The target is a lysozyme inhibitor from Campylobacter.

Target sequence: MVKKIVVFYFIALAFMAHNAYAKDINLTGIYKNEPCNISIEITKNTNKAKYFYKIVDNNQTKSQGYISSIKSNGEGGFYIKFKKIDGMYENGSIVIQNYGNSMNEYNHFEDCDSKYLKFDK

Starting minibinder sequence: MLRVNKVKEKIYFVEIEKDGKKWFFFAYLKKKGNETILTLYDPKEDRFVAEAILDGDIVRFGDLEARVKE

A model of the two together, with the target as the first chain:
């Protein structure tokens, strides 16, 4: 009886550690919007445990830096801030709203006429 | 007024206009028991704000409702 209880606790501890590791989502890669020739490159800086991004618009770097905020929705989705550009991650894709409304006007990619941009890995 | 756009499997954008004020939310679809909801996130304030009900292709938020556009 007691030996089984001790084994159960050890198994539970190992299971918890394994679950924590298995929940990591690897955001690294190159995400492309082919119609507008835009890409988002995400790499991980192991020294700082932070993601670095580089947005390339028609073969020119538009924006780059460390990702300032990554917030999980608890189900494999993430809200990602690329400085002043916000993205939503789902299943190997990032969605960006290219231009805003009358209260929050912006135009992130002026030569792209799509309101919503999908970037696929 | 309520406008809801579906852009990807679980990604929605929600716009609310009321009394000359406008709000813009990023939304993820989330299943919560037998209910389907949109979790509304305010990108300007960088925080979760509220939940809206998704019933078929109709989104309800308070006394507002709208059909989802694709």
């Amino acid at each position: 009886m007691v030996k089984k209880i001790v084994v159960f606790y050890f198994i539970a501890l190992a299971f918890m550690a394994h679950n924590a590791y298995a929940k990591d989502i690897n955001l690294t890669g190159i995400y492309k919007n082919e119609p507008c020739n835009i890409s988002i490159e995400i790499t991980k800086n192991t020294n700082k445990a932070k993601y670095f991004y580089k947005i390339v618009d028609n073969n020119q770097t538009k924006s780059q830096g460390y990702i300032s905020s990554i917030k999980s929705n608890g189900e494999g989705g993430f809200y990602i801030k690329f400085k002043k550009i916000d993205g939503m991650y789902e299943n190997g894709s990032i969605v960006i709203q290219n231009y805003g409304n009358s209260m929050n006007e912006y135009n992130h990619f002026e030569d792209c006429d799509s309101k919503y941009l999908k970037f696929d890995k | 007024m309520l406008r809801v756009n579906k852009v990807k499997e679980k990604i929605y954008f929600v716009e609310i206009e009321k009394d000359g004020k406008k709000w813009f939310f990023f939304a993820y679809l989330k299943k919560k028991g037998n209910e389907t909801i949109l979790t509304l996130y305010d990108p300007k304030e960088d925080r979760f704000v509220a939940e809206a009900i998704l019933d078929g292709d109709i989104v309800r938020f308070g006394d507002l409702e709208a059909r989802v556009k694709e």

All structures and binding changes here are computed rather than measured, reflecting how a structure prediction model rates each variant's interface.

What does p.Tyr28Ser do to the starting design? On binder strand 3, Tyr28 rests against target Asn73, Gly77, Phe78, Tyr79 and Met88 and hydrogen-bonds to the backbone of Phe78 and Tyr89. The variant is expected to be a much weaker binder. The model cannot place it reliably, probably because serine is too short to replace the ring's contacts. The starting sequence remains the working design.

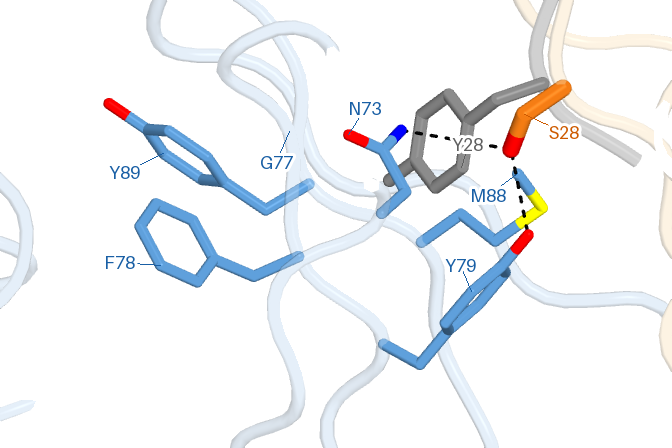
The p.Tyr28Ser swap, with the old side chain in gray, the new one in orange and target residues, including Asn73, Tyr79 and Met88, in blue. The close-ups each come from a single predicted structure, whose polar contacts are dashed; the discussion ignores those that don't recur across predictions.

How does p.Lys8Leu fare? Lys8, on binder strand 1, lies against target Glu90, Ser93 and Val95, forming a salt bridge with Glu90. The swap is favored by the calculation and enters the working design. Leu8 touches target Glu90, Val95 and Lys118, which suggests that nonpolar packing here is worth more than the charge pair.

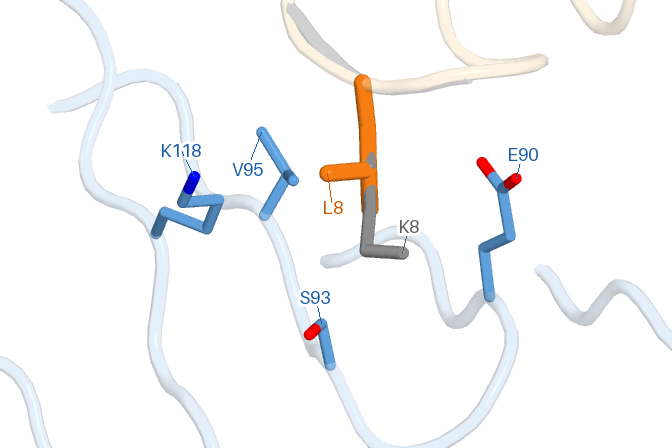
The p.Lys8Leu swap beside target Glu90, Ser93, Val95 and Lys118.

What comes of p.Ile11Met + p.Tyr12Ala + p.Phe48Lys? On binder strand 2, Ile11 contacts target Met88, Glu90 and Val95, while its neighbor Tyr12 grazes Met88. Binder Phe48, on strand 5, meets target Ala17 and Tyr79. The trio outperforms the working design in silico and is carried forward.

The binder shifts, with Met11 reaching target Gly77, Tyr79, Met88 and Glu90. Binder Ala12 still grazes the target, Lys48 has no lasting contact, and the Glu9 backbone gains a hydrogen bond to target Glu90. The new seating may explain the gain, but no single swap can take the credit.

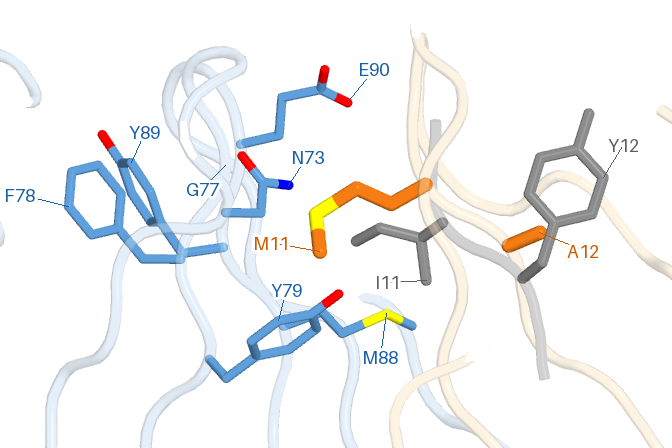
The p.Ile11Met + p.Tyr12Ala swaps near target Gly77, Tyr79, Met88 and Glu90.

Where does p.Leu8Lys + p.Ala12Tyr + p.Leu29Glu lead? Binder Leu8 now sits against target Met88, Glu90 and Val95. Binder Ala12 and Leu29, the latter on strand 3, only brush target Met88 and Glu75, respectively. This variant is far less likely to bind, by the model, and finds no dependable placement. Lys8 probably gives up the leucine's advantage, although the starting design docked with both Lys8 and Tyr12, so Glu29 or the changed surroundings may matter too.

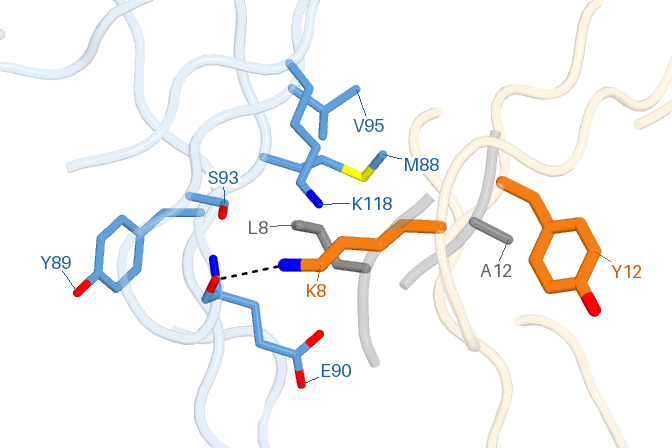
The p.Leu8Lys + p.Ala12Tyr swaps with target Met88, Glu90 and Val95.

What about p.Lys48Tyr, at a strand 5 position that now has no regular partner on the target? The calculation strongly disfavors it. Tyr48 leans on target Tyr79 and hydrogen-bonds to the backbone of target Ser72. Meanwhile the binder moves: its Phe24 leaves target Gly100, and its Asp46 trades a salt bridge with target Lys81 for one with Lys71. The added contacts may pull the whole interface into a poorer arrangement.

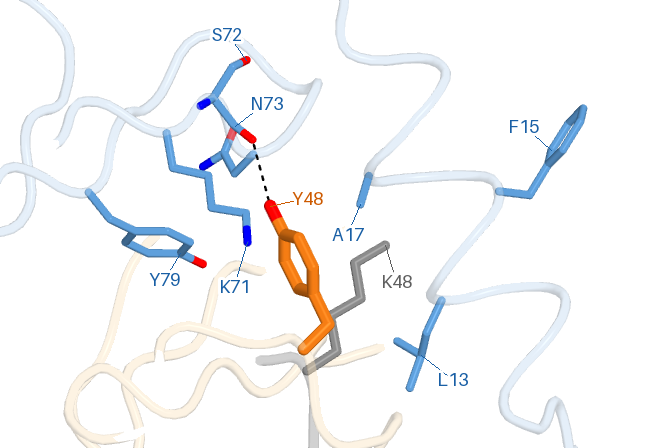
The p.Lys48Tyr swap near target Lys71, Ser72 and Tyr79.

How does the design respond to p.Glu9Ala + p.Glu15Asp + p.Ala50Ser? Binder Glu9, in a loop, hydrogen-bonds through its backbone to the like-charged target Glu90. Binder Glu15, on strand 2, pairs with target Lys115, and Ala50, on strand 5, has no regular contact. The combination is predicted to be very harmful.

In a shifted pose, Ala9 keeps the backbone bond and Ser50 stays uninvolved, while Asp15 loses the salt bridge and touches target Met103. Aspartate's shorter reach is a plausible cause, though this round does not isolate it.

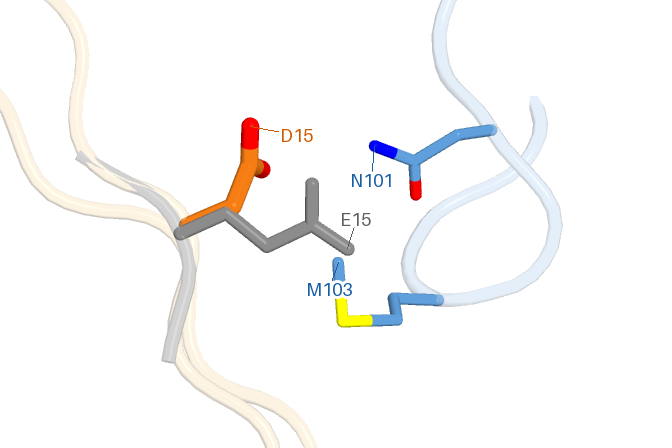
The p.Glu15Asp swap with target Asn101 and Met103.

What happens with p.Asn5His + p.Met11Ser + p.Tyr28Ser? Binder Asn5, on strand 1, skims target Tyr116, and binder Met11 covers target Gly77, Tyr79, Met88 and Glu90. Binder Tyr28 by now rests on just target Asn73 and Glu75. The result is expected to be a stronger binder and becomes the working design.

His5 settles against target Tyr116, Ser28 touches target Asn73, and Ser11 contacts target Met88 while hydrogen-bonding to Glu90 through both backbone and side chain. Binder Glu15 also gains a hydrogen bond to target Gln97. The same p.Tyr28Ser was costly in the first round. Perhaps the ring had less to do after the binder shifted, or the accompanying swaps compensate for its loss.

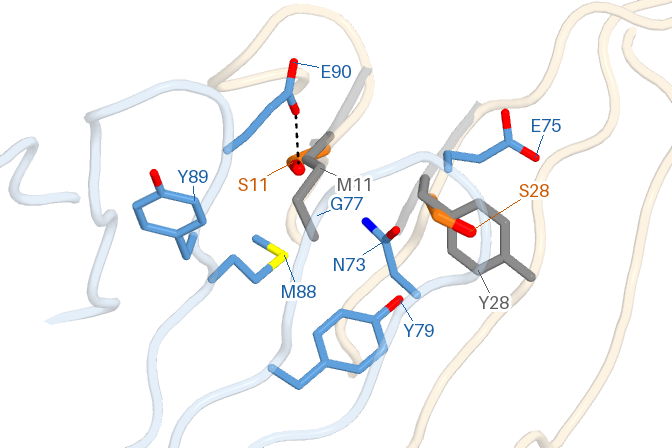
The p.Met11Ser + p.Tyr28Ser swaps beside target Asn73, Met88 and Glu90.

What is the effect of p.Ala27Leu? This small residue on binder strand 3 makes only glancing contact with target Tyr79 and Met88. The variant underperforms badly in silico, and no trustworthy complex emerges. Leucine's bulk may crowd the interface or the binder's own fold.

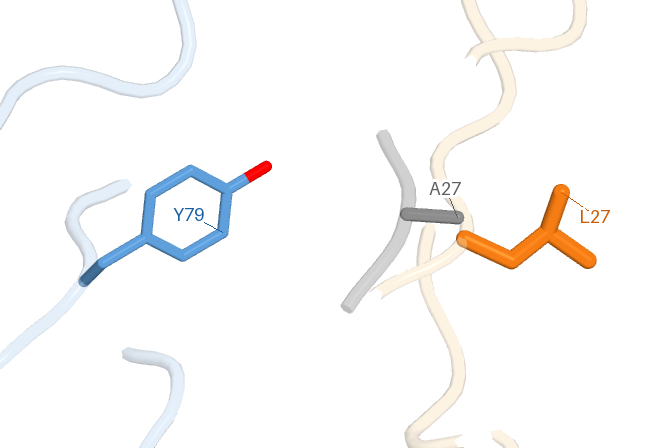
The p.Ala27Leu swap next to target Tyr79.

And p.Phe24Tyr, which adds a hydroxyl on the same strand? Binder Phe24 lies against Gly100 and Asn101 in a target loop. This swap is predicted to be helpful, and the working design takes it up. Tyr24 contacts target Gly100, Glu105 and Tyr106, with hydrogen bonds to Glu105 and the Asn101 backbone. Tyrosine seems to suit this polar loop because it keeps the ring while offering a hydrogen-bonding tip.

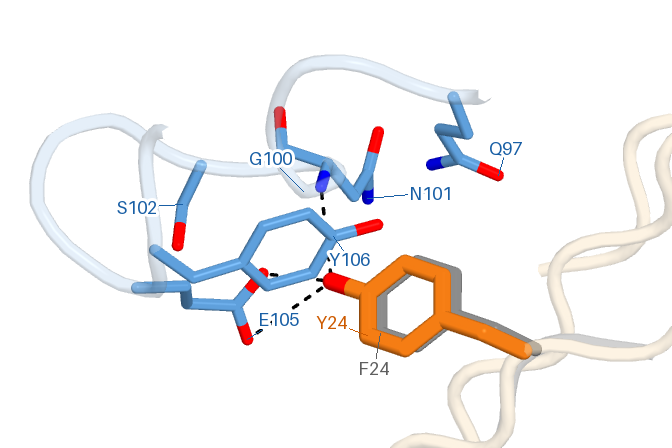
The p.Phe24Tyr swap among target Gly100, Asn101, Glu105 and Tyr106.

Does p.Leu64Phe make a difference? Leu64, on binder strand 7, has no persistent contact with the target. The model rates the variant as much less likely to bind. Phe64 makes no lasting contact either, and small gains and losses elsewhere do not explain the drop. The larger ring might disturb the binder's own packing.

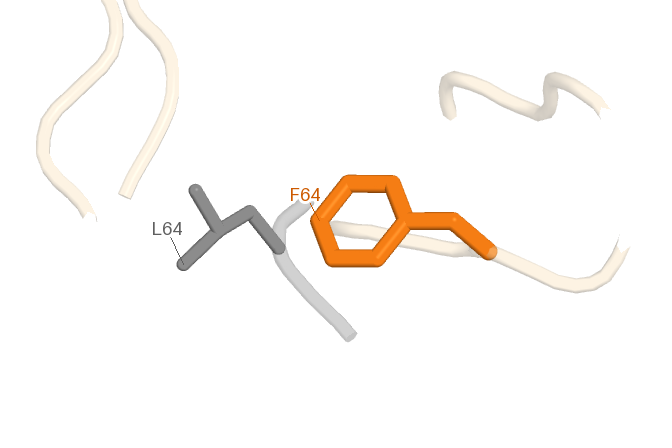
The p.Leu64Phe swap, with no target residue close enough to draw.

What follows from p.Glu15Val? Binder Glu15 now hydrogen-bonds to target Gln97 and Tyr116 and forms a salt bridge with Lys115. The variant is expected to be a weaker binder. Val15 holds none of these partners, and binder Tyr24 loses touch with target Tyr106. A short, nonpolar side chain apparently lacks the reach and charge that this patch rewards.

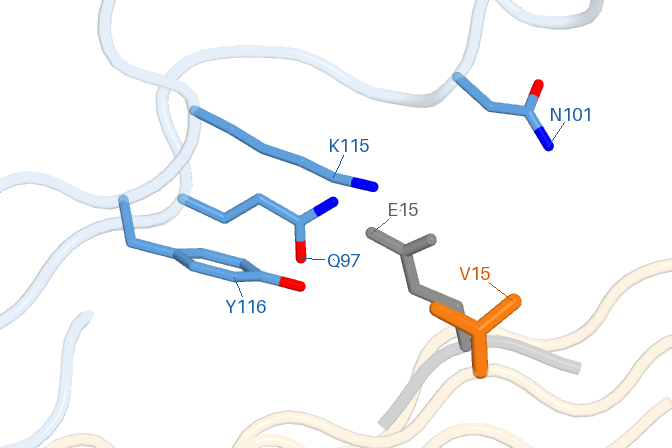
The p.Glu15Val swap near target Gln97, Lys115 and Tyr116.

How does p.Met1Asn play out? Met1 opens binder strand 1 and only just reaches target Asn101. The swap is disfavored by the calculation. Asn1 has no stable contact, binder Lys22 now touches target Asn101, and binder Leu8 leaves target Ser93. These small changes offer no clear reason for the loss.

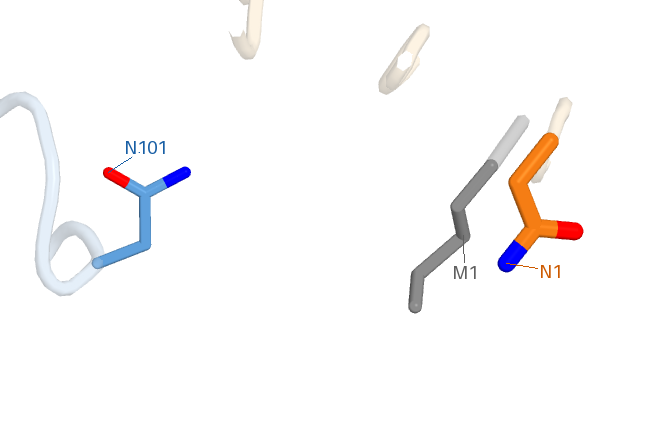
The p.Met1Asn swap beside target Asn101.

What does the model make of p.Arg3Tyr + p.Leu8Lys + p.Phe26Tyr? Binder Arg3, on strand 1, sits near the like-charged target Lys115, and binder Leu8 contacts target Glu90, Ser93, Val95 and Lys118. Phe26, on binder strand 3, covers target Tyr79, Asp86, Gly87 and Met88. The set is predicted to be highly harmful, leaving no reliable docking. Lysine at position 8 is again a suspect, but either new tyrosine could contribute.

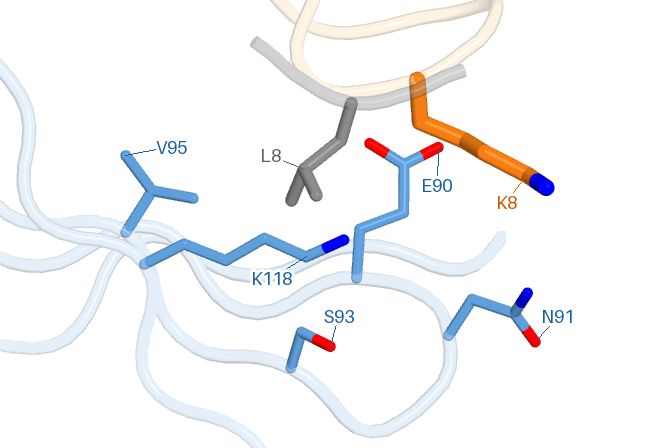
The p.Leu8Lys swap with target Glu90, Ser93, Val95 and Lys118.

How about p.Lys10Glu + p.Tyr24Leu + p.Ala27Gln? The binder's loop residue Lys10 hydrogen-bonds through its backbone to target Glu90. Binder Tyr24 engages the target loop around Asn101 and Glu105, and binder Ala27 grazes target Tyr79 and Met88. In silico, the variant underperforms by a wide margin, and its position is uncertain. Each swap has a possible cost: a negative charge near target Glu90, the loss of tyrosine's hydrogen bonds, or extra bulk at position 27.

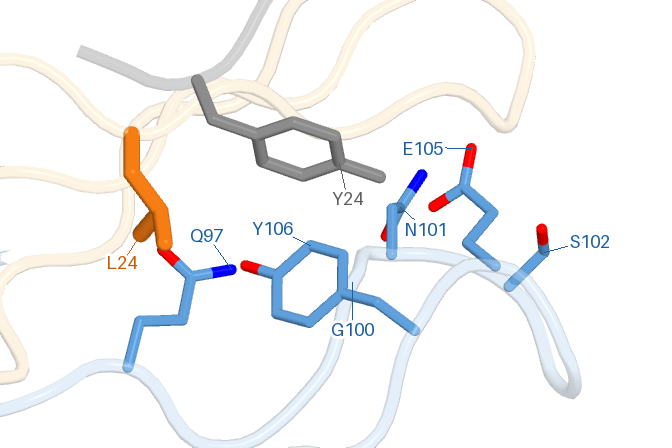
The p.Tyr24Leu swap near target Gly100, Asn101, Glu105 and Tyr106.

What results from p.Glu9Ala + p.Phe13Tyr + p.Pro43Met? Binder Glu9 makes its backbone bond to target Glu90. Phe13, on binder strand 2, nestles among target Met88, Val95, Ile96, Gln97 and Tyr116. Pro43, in a binder loop, touches target Asp86 and makes a backbone hydrogen bond to target Lys81. The calculation heavily disfavors this combination.

Both backbone bonds survive, Met43 adds packing against target Tyr79 and Lys81, and Tyr13 hydrogen-bonds to the backbone of target Val95 and Gln97. Contacts with target Ser93, Ile96, Tyr106 and Lys118 are lost. Burying a hydroxyl may cost more than its bonds repay, but the contacts do not settle the cause.

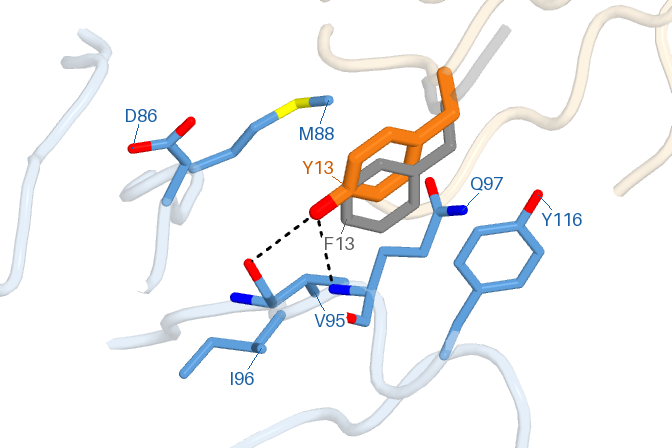
The p.Phe13Tyr swap among target Met88, Val95, Gln97 and Tyr116.

Where does p.Glu15Ser + p.Phe26His + p.Tyr41Met take the design? Binder Glu15 bonds with target Gln97, Lys115 and Tyr116, and binder Phe26 spans target Tyr79 and Asp86 through Met88. Tyr41, on binder strand 4, also leans on target Tyr79. A far weaker binder is expected, and the model settles on no convincing complex. Removing a charge pair while altering two aromatic contacts probably takes away too much at once.

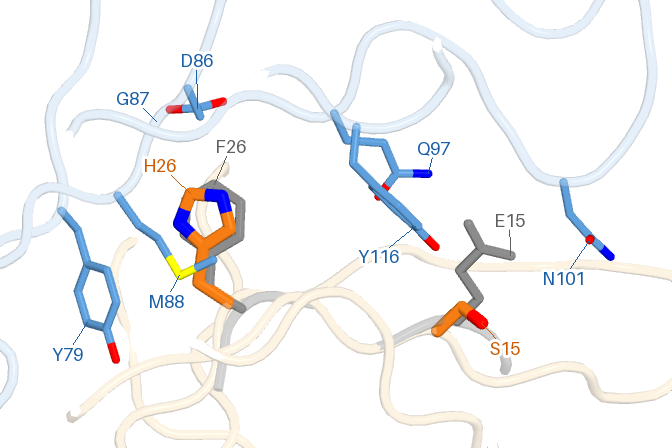
The p.Glu15Ser + p.Phe26His swaps with target Tyr79, Met88, Gln97 and Tyr116.

What does p.Lys10Pro bring? Binder Lys10 meets target Glu90 through a backbone hydrogen bond. By the model, this variant is much less likely to bind, and it cannot be placed with confidence. Proline has no backbone NH to donate and restricts how a loop can bend, so it may break that bond or distort the turn.

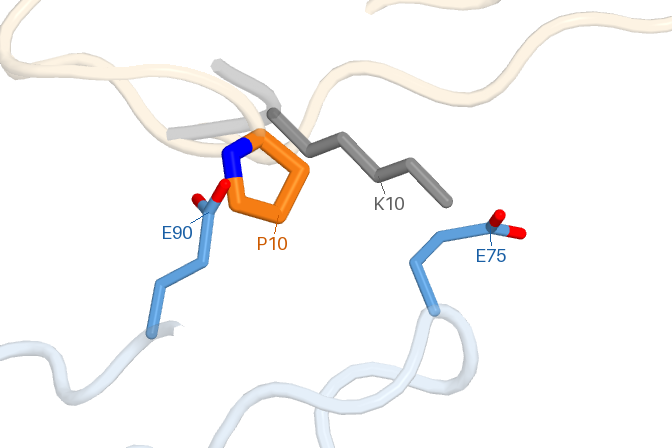
The p.Lys10Pro swap near target Glu75 and Glu90.

How does p.Lys10Gln + p.Phe13Met + p.Phe26Leu compare? Binder Lys10 supplies its backbone bond to target Glu90, while the two binder rings share target Met88, with Phe13 extending to target Val95 and Tyr116 and Phe26 to target Tyr79. The variant greatly underperforms in silico.

The binder shifts, and Gln10 keeps the backbone bond. Met13 loses target Ile96 and Gln97, and Leu26 loses target Asp86 and Gly87. This suggests that broad, flat rings cover these strands better than other nonpolar side chains, though neither swap is tested alone.

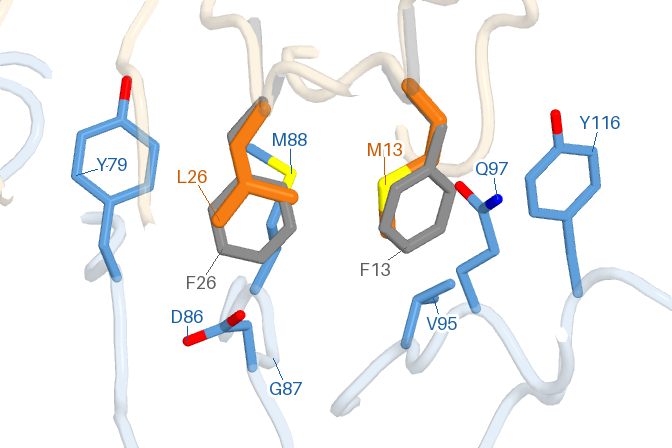
The p.Phe13Met + p.Phe26Leu swaps beside target Tyr79, Met88, Val95 and Tyr116.

The best design overall is the working design reached in the ninth round, carrying p.Asn5His + p.Lys8Leu + p.Ile11Ser + p.Tyr12Ala + p.Phe24Tyr + p.Tyr28Ser + p.Phe48Lys. Its interface is modelled with confidence, and it is expected to be a much stronger binder than the start.

Final sequence: MLRVHKVLEKSAFVEIEKDGKKWYFFASLKKKGNETILTLYDPKEDRKVAEAILDGDIVRFGDLEARVKE

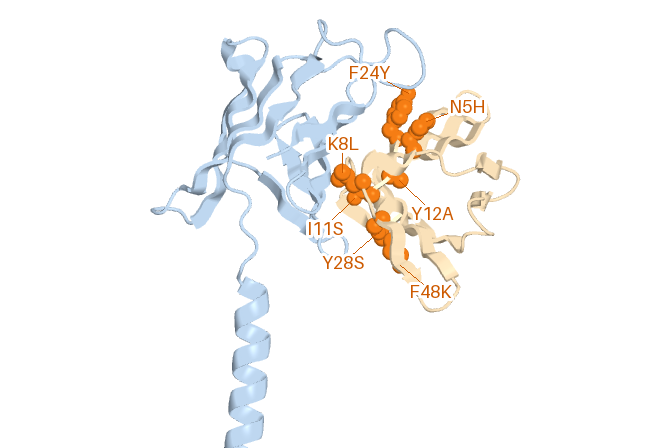
The whole final complex, with the target in pale blue, the binder in pale orange and side chains that differ from the start as orange spheres.

For this target, the predictions favor a binder sheet that lays nonpolar side chains across target Tyr79, Met88, Val95 and Tyr116. Binder Phe13 and Phe26 form the center, supported by His5, Val7, Leu8 and Tyr41. Leucine over lysine at position 8 is backed by a single swap, whereas the case for the two phenylalanines rests on combined ones.

Around that center, the model favors polar groups that can reach specific partners. Binder position 24 does best with tyrosine, facing target Asn101 and Glu105, and position 15 with glutamate, facing target Gln97, Lys115 and Tyr116. The backbone of binder residues 9 to 11 and the Ser11 hydroxyl hold target Glu90, while binder Asp46 pairs with target Lys81.

The predictions argue against proline at binder position 10, extra bulk at 27, tyrosine at 48, phenylalanine at 64 and asparagine at 1. They also favor judging each swap in its current setting, since added contacts can accompany a poorer fit, and a swap that is costly in one design can be part of an improvement in another.